# Shaping a minibinder against the bactofilin CcmA

The binder covered a stretch of β-strands on CcmA, a bactofilin-family cytoskeletal protein from Cupriavidus. This surface offered backbone groups for hydrogen bonding and a mix of hydrophobic and charged side chains.

Target sequence: MFSKKKGLSIDTLIGADAVIVGDVTFAGGLRLDGRVRGNVTGTEGKPSMLVLSEKAVIEGEVRVGHLILNGSVTGPVHAAELLELQPNARVYGEVHYAALEMHQGALVEGRLVPLAQGEPKALPNLSAPAAVAAELVEADRKDVSQPDAPEAA

Starting minibinder, 63 residues: GPRLRIQAPKNSYIRMKNDGDSVEITIYYDGKIYTIEAEIEDGYIPPPPFEGDNLKLQFEEIN

Structure prediction before any mutation:
Amino acid sequence: MFSKKKGLSIDTLIGADAVIVGDVTFAGGLRLDGRVRGNVTGTEGKPSMLVLSEKAVIEGEVRVGHLILNGSVTGPVHAAELLELQPNARVYGEVHYAALEMHQGALVEGRLVPLAQGEPKALPNLSAPAAVAAELVEADRKDVSQPDAPEAA
Amino acid sequence: GPRLRIQAPKNSYIRMKNDGDSVEITIYYDGKIYTIEAEIEDGYIPPPPFEGDNLKLQFEEIN
């Protein structure tokens, strides 16, 4: 059932009808299908993987090593190793990531803050069905950092 | 940095990886691979605009 998940196996399941008001701390793999109003945090010093299914909702901060997201998070996200946003993923808040993967349809509304981190864990490098010579393309379109250079914090 | 609205375009898969003073953005679309280097400003990236063929990556700045 979860044998194809990268990294950790799922040790904890929170079902789709569950509603938690409060903070969740876990180690290893957690699959969350329900709703949490609070922070979801991997235990310090232990590996953590959070899998958020399509109908899952977190209203609060997420801090984990590996996040596979197909539901919604409203609040800050910290993914220390890998953040994978699947097609139904919706993130409203700041995203702190070492490596970020976005599948078609995934949406982020907030700031993208890359962590000063080295290598992510083994990520797929190429998945195109027929490899074609890659071409670097610099698009000429709407600038999101045009006249008002960011007044960064 | 700016607050952005970013949605991965249809038929695409986007990877972003910190590469020191920049972020390398790899876009897989329609069997092609595009690589864009975005400079990091104050610990975030301002995503560069990208448009190719029928693919348009929208990094829309919001208020």

At the start, the binder's first strand ran along target G105 to G110, its second paired with target L100 to Q104, and a loop lay against target L112 to P114. All structures and outcomes here were computed, so they are plausible estimates and not measurements.

## Round 1: R3E, F50H

Binder R3 rested against target R111 despite their shared positive charge, while binder F50 had no steady target contact. The variant ranked lower than the start and could not be placed reliably. Relieving the apparent repulsion was not enough, perhaps because histidine at position 50 disturbed the fold.

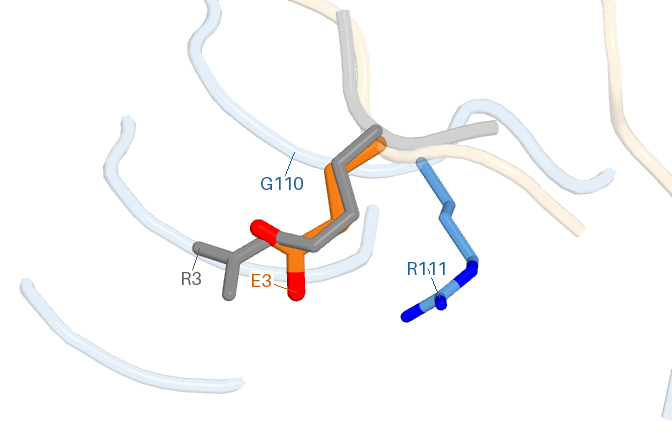
R3E overlaid on the earlier pose near target G110 and R111, with the old side chain gray, the new one orange and target residues blue. The close-ups each come from a single predicted structure, whose polar contacts are dashed; the text goes by what most predictions agree on, which may be fewer bonds.

## Round 2: R5Y, E41Q, E51M, E61R

R5, on the binder's first strand, lay against target L107; the three glutamates made no lasting target contacts. The predicted effect was negative, and the starting design stayed. No dependable pose emerged. R5Y was a natural suspect as the only interface change, though the other mutations also altered charge.

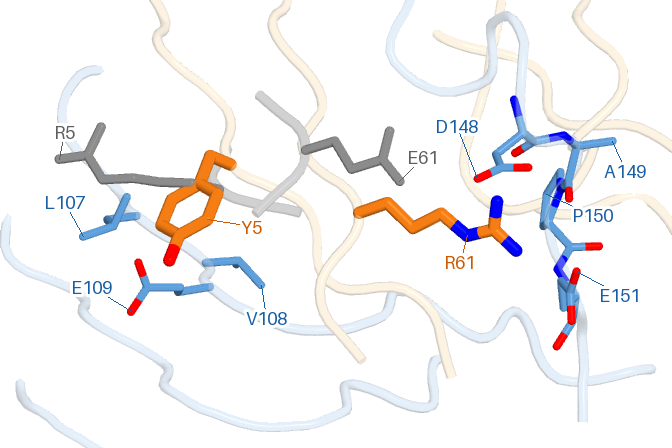
R5Y and E61R on the earlier pose, with target L107 to E109 and D148 to E151.

## Round 3: S12T, K17V

In the binder's second strand, S12 shared a backbone hydrogen bond with target Q104, and K17 grazed target A98. This pair outperformed the start in silico and was kept.

T12 retained the bond, V17 brushed target A98 and A99, and the pose shifted, with binder R5 gaining a salt bridge to target E109. Threonine and valine are β-branched and favor strands, so they may have steadied this one.

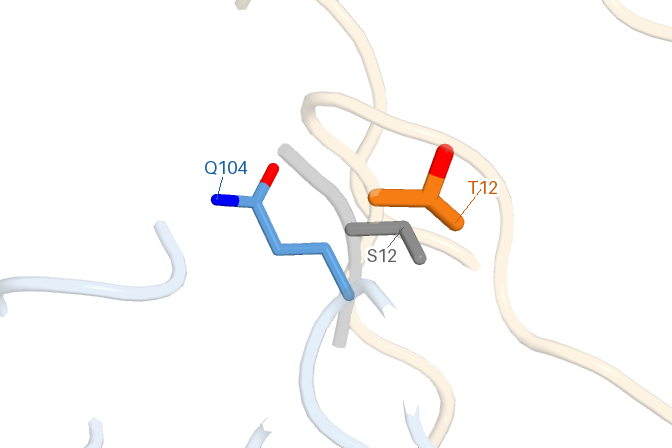
S12T beside target Q104.

## Round 4: L4Q, Q7V, P9N, I62M

Binder L4 paired with target G110 through the backbone, while Q7 hydrogen-bonded to target G105 and touched L107. Binder P9 skimmed target Q104 and G105, and I62 met target E109. The variant ranked far lower than the best design so far, with its placement uncertain. Three changes in or near the first strand may have upset its pairing.

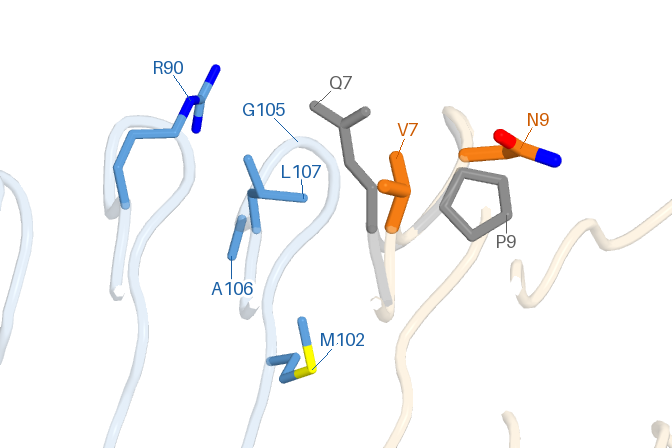
Q7V and P9N on the earlier pose, near target M102 and G105 to L107.

## Round 5: R5F, M16I

Binder R5 touched target L107 and formed the E109 salt bridge; binder M16 nestled against target Y97, L100 and L112. The predicted effect was strongly negative, leaving no trustworthy pose. Phenylalanine cannot form a salt bridge, and branched isoleucine may fit poorly where flexible methionine did. Either could have been responsible.

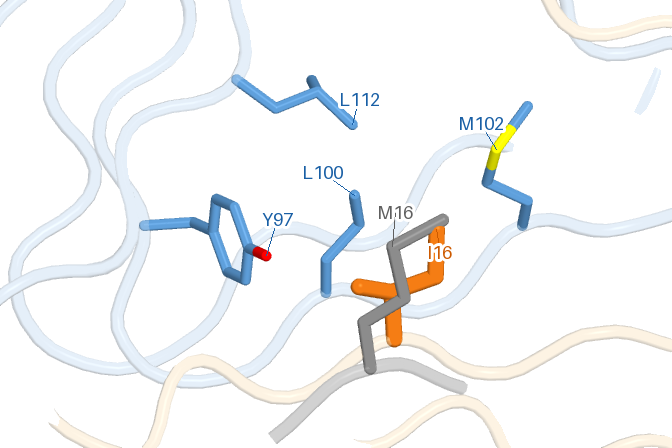
M16I on the earlier pose, among target Y97, L100, M102 and L112.

## Round 6: P9N, I45Y

Both mutations fell in binder loops, where P9 lightly touched target Q104 and G105 and I45 leaned on target L112 and P114. The variant underperformed badly in silico, and its position was unresolved. Losing proline may have loosened a turn, or tyrosine may have been too bulky.

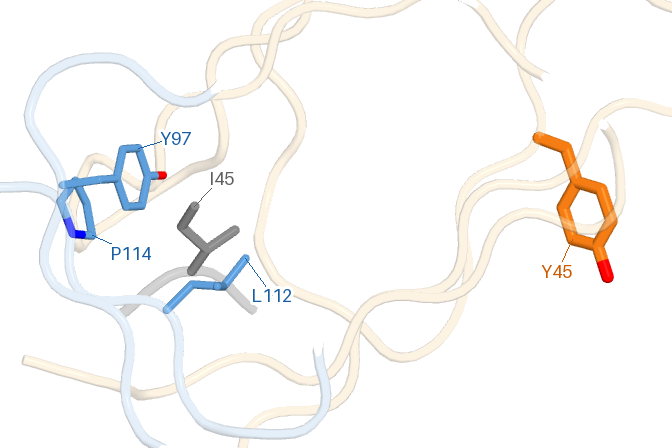
I45Y on the earlier pose, with target Y97, L112 and P114.

## Round 7: T12S, I14Y

Binder T12 and I14 made backbone hydrogen bonds with target Q104 and M102, respectively. Changing them gave a design that ranked lower and lacked a reliable pose. Serine had been compatible with pairing at the start, which cast more suspicion on the large ring at position 14.

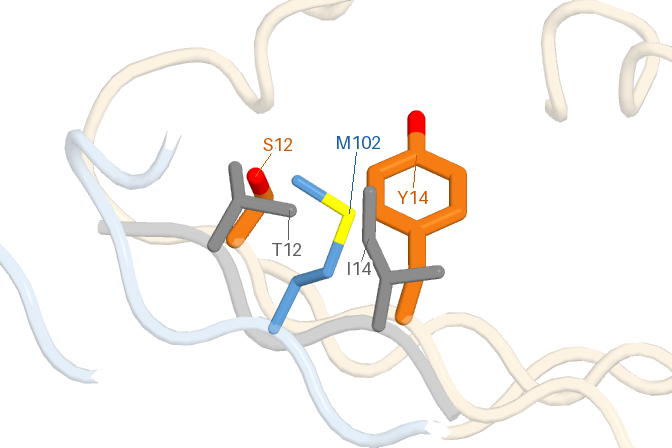
T12S and I14Y on the earlier pose, beside target M102.

## Round 8: N18R, I45V

N18, in the binder's second strand, touched target P114 and hydrogen-bonded to the L115 backbone. Binder I45 contacted target L112 and P114. The predicted effect was positive, and both mutations were carried forward.

In a shifted pose, R18 bonded to the backbones of both target P114 and L115, while V45 packed only against P114. Arginine's reach and multiple hydrogen-bond donors plausibly helped, though its effect was not isolated.

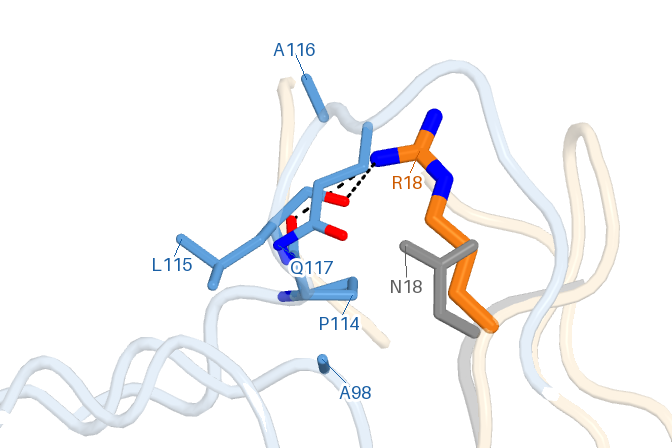
N18R with target A98 and P114 to Q117.

## Round 9: L4R, Q7D

Binder L4 still paired with target G110, and Q7 bonded to target G105 while lying against L107. This variant ranked far lower, and no convincing complex was predicted. Aspartate is a poor strand former, and arginine put a charge in place of a hydrophobic side chain; either might have unsettled the first strand.

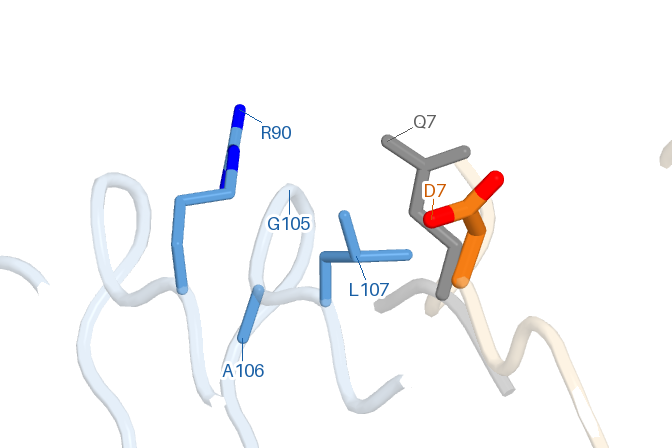
Q7D near target R90 and G105 to L107.

## Round 10: I6V, Q7E

Binder I6 touched target M102 and paired with the V108 backbone, next to binder Q7's contacts with target G105 and L107. The variant ranked higher and became the best design so far.

V6 preserved the contacts of I6, whereas E7 only rested on target G105. As the pose moved, binder F59 reached target L112. That may have offset the lost hydrogen bond, but the local contacts did not explain the gain.

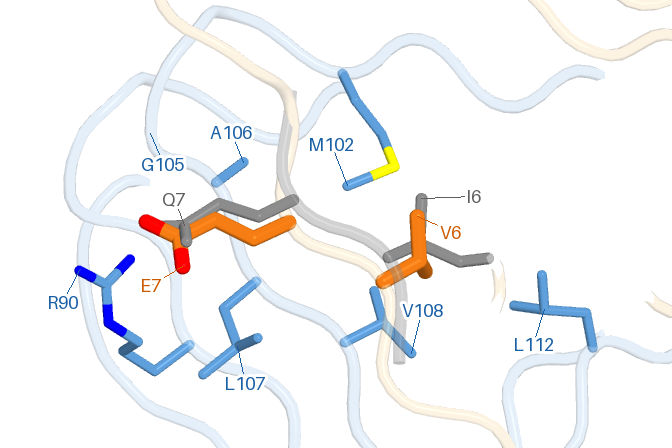
I6V and Q7E with target M102, G105, L107 and V108.

## Round 11: D19K, Y28D, Y29F, P48M

Of these binder residues, only Y28, in the third strand, steadily touched the target, at P129 and V132. Together the mutations outperformed the best design so far in silico, and all four were kept.

None of the new side chains held a target contact. The binder shifted, its V45 gaining target L112 and its V23 leaving target P114. The benefit was presumably indirect.

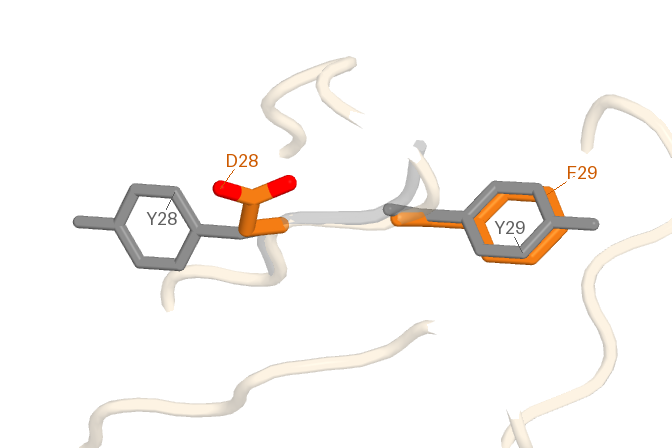
Y28D and Y29F, with the old binder laid onto the new pose and no target residue near enough to draw.

## Round 12: R18N, G43N

Binder R18 bonded to the target P114 backbone and lay along P114 to A116; binder G43 just grazed target L112 to P114. The predicted effect was strongly negative, with no credible pose. Earlier designs had tolerated N18, so either arginine had become more important or the loop needed glycine's flexibility.

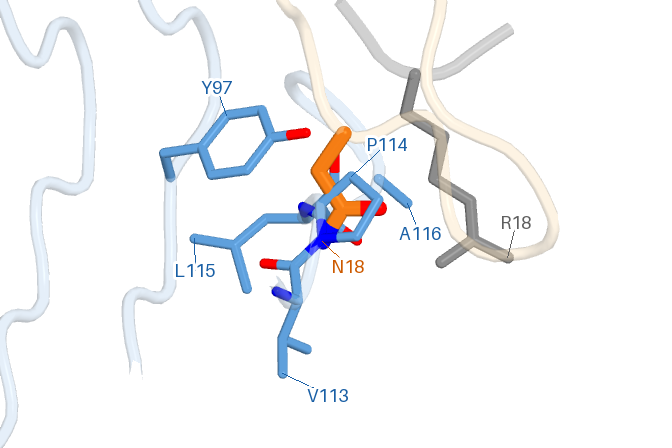
R18N on the earlier pose, near target Y97 and V113 to A116.

## Round 13: L4N, M16F

Binder L4 now touched target L112 besides pairing with G110, and binder M16 sat against target Y97 and L100. The variant ranked far lower.

Yet F16 had added contacts with target M102 and L112. N4 kept its backbone bond but traded target L112 for R111, while binder G1 and R3 lost their hold on R111. The ring may have pushed the binder out of position, or asparagine may have cost useful hydrophobic packing. More contacts at one residue did not guarantee a better design.

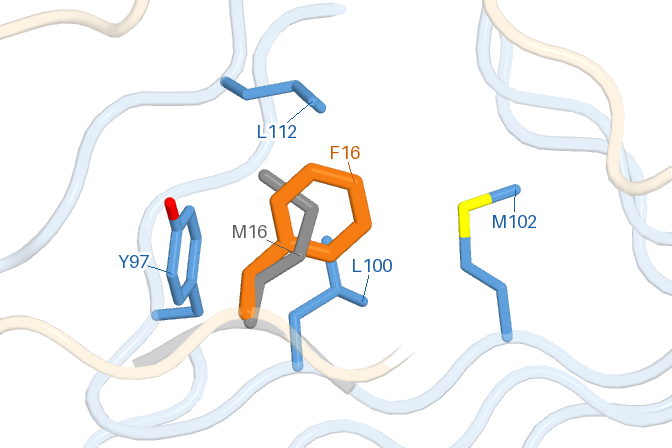
M16F among target Y97, L100, M102 and L112, with the old binder laid onto the new pose.

## Round 14: V6I, I14M

Binder V6 touched target M102 and paired with V108, while binder I14 paired with target M102. Here the predicted effect was positive, and both mutations stayed.

The backbone bonds persisted as the pose adjusted. Binder I6 and M16 both reached target L112, and binder F59 left it. Isoleucine's extra carbon may have filled the hydrophobic patch better, although valine had also featured in an improvement and M14 could have contributed.

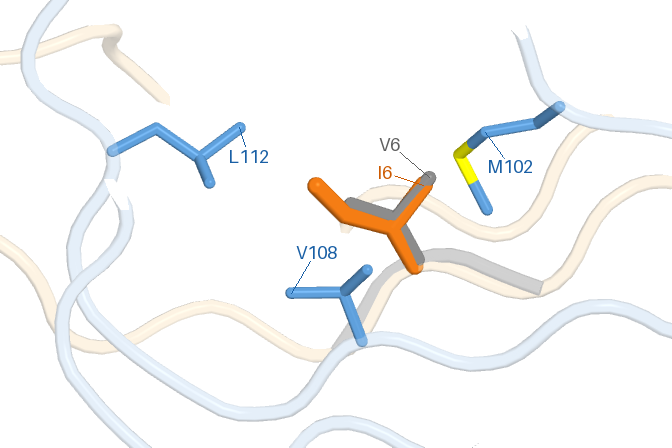
V6I with target M102, V108 and L112, the old binder laid onto the new pose.

## Round 15: I6E, P9A, R18L, P46E

Binder I6 lay against target M102 and L112, and R18 engaged target P114 and A116. Binder P9 brushed target Q104 and G105, while P46 had no steady partner. The design underperformed severely in silico and could not be confidently positioned. A charge in the hydrophobic patch was a likely cost, as were losing arginine's hydrogen-bond donors and two rigid prolines.

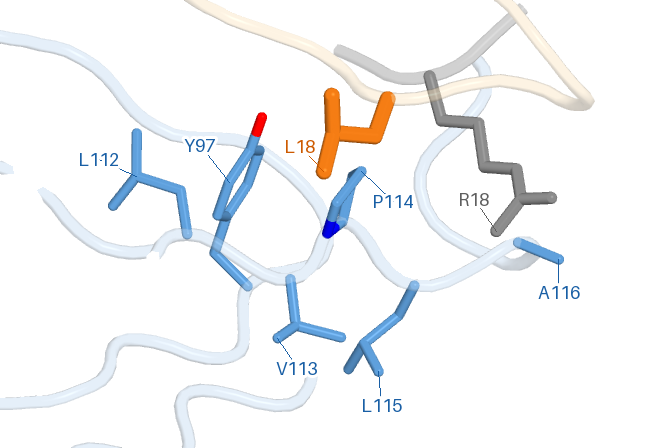
R18L on the earlier pose, with target Y97 and L112 to A116.

## Round 16: M14P, I36N, E37R, E41Q

Binder M14 paired with the target M102 backbone, I36 skimmed target L136, and neither glutamate held a target contact. This combination ranked far lower, without a dependable pose. Proline lacks a backbone NH and distorts strands, making M14P the likeliest cause, though polar N36 might also have harmed the fold.

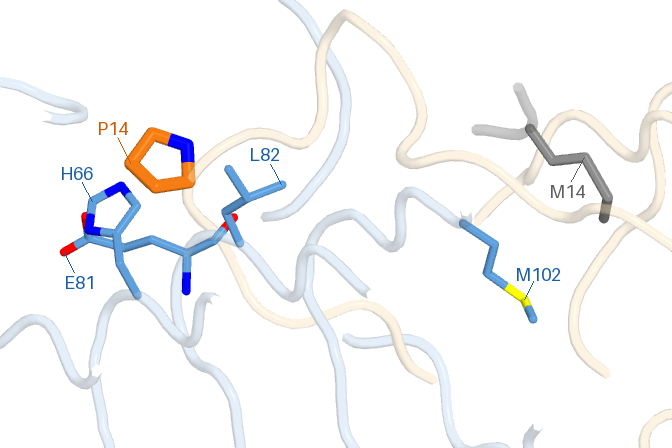
M14P on the earlier pose, with target H66, E81, L82 and M102.

## Round 17: V45M, I62Y

Binder V45 paired with the target L112 backbone and touched L112 and P114; binder I62 rested on target E109. The predicted effect was negative.

M45 additionally reached target Y97, but Y62 scarcely met target E109. In the shifted pose, binder R3 lost a salt bridge to target E109 and binder M16 lost target L112. The longer M45 may have competed with M16 for space.

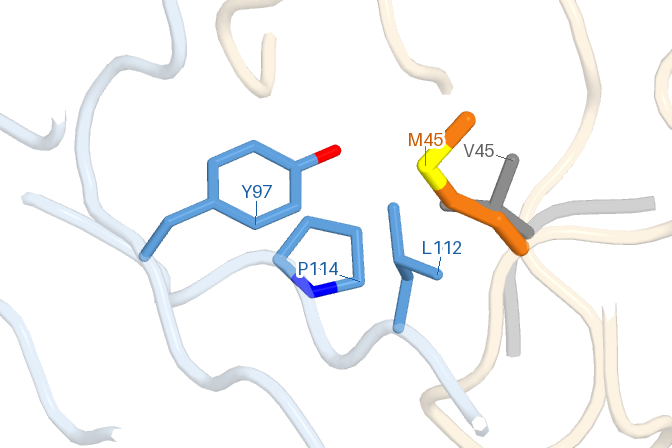
V45M against target Y97, L112 and P114.

## Round 18: R5Y, I33R

Binder R5 lay across target L107 and made its E109 salt bridge, while I33, in the binder's fourth strand, had no steady target contact. The variant ranked far lower, and its placement was unclear. Losing the salt bridge was a plausible cause, but a charge at position 33 could also have disrupted the fold.

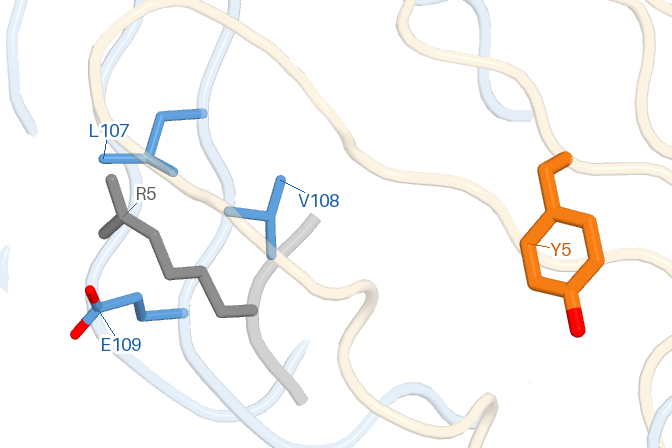
R5Y on the earlier pose, beside target L107, V108 and E109.

## The final design

The design from round 14 was the best overall and ranked far higher than the start, with a confidently predicted interface. It carried Q7E, S12T, I14M, K17V, N18R, D19K, Y28D, Y29F, I45V and P48M.

Final sequence: GPRLRIEAPKNTYMRMVRKGDSVEITIDFDGKIYTIEAEIEDGYVPPMPFEGDNLKLQFEEIN

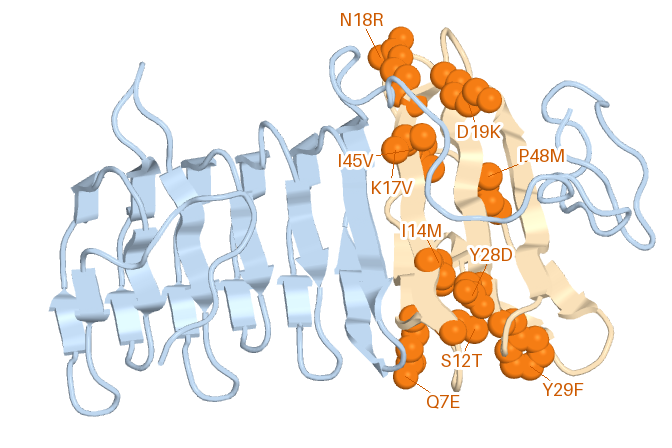
The final complex, with the target pale blue, the binder pale orange and side chains that differ from the start as orange spheres.

## What CcmA wants from a binder

The predictions favored two binder strands paired with the target backbone, through positions 4, 6 and 8 and positions 12, 14 and 16. Strand-friendly T12 and V17 suited this arrangement. Medium-sized hydrophobic side chains, binder L4, I6, M16 and V45, covered the patch formed by target Y97, L100, M102, L112 and P114.

Around that patch, the predictions favored arginine. Binder R3 and R5 formed salt bridges with target E109, binder R15 joined Y13 at target E101, and binder R18 hydrogen-bonded to the target P114 backbone.

Because mutations always came in groups, the warnings are inferences. The predictions argued against polar or charged residues at binder positions 4 and 6, aromatic rings at 5, 14 and 16, larger side chains at 45, replacing P9 or R18, and putting proline into a pairing strand.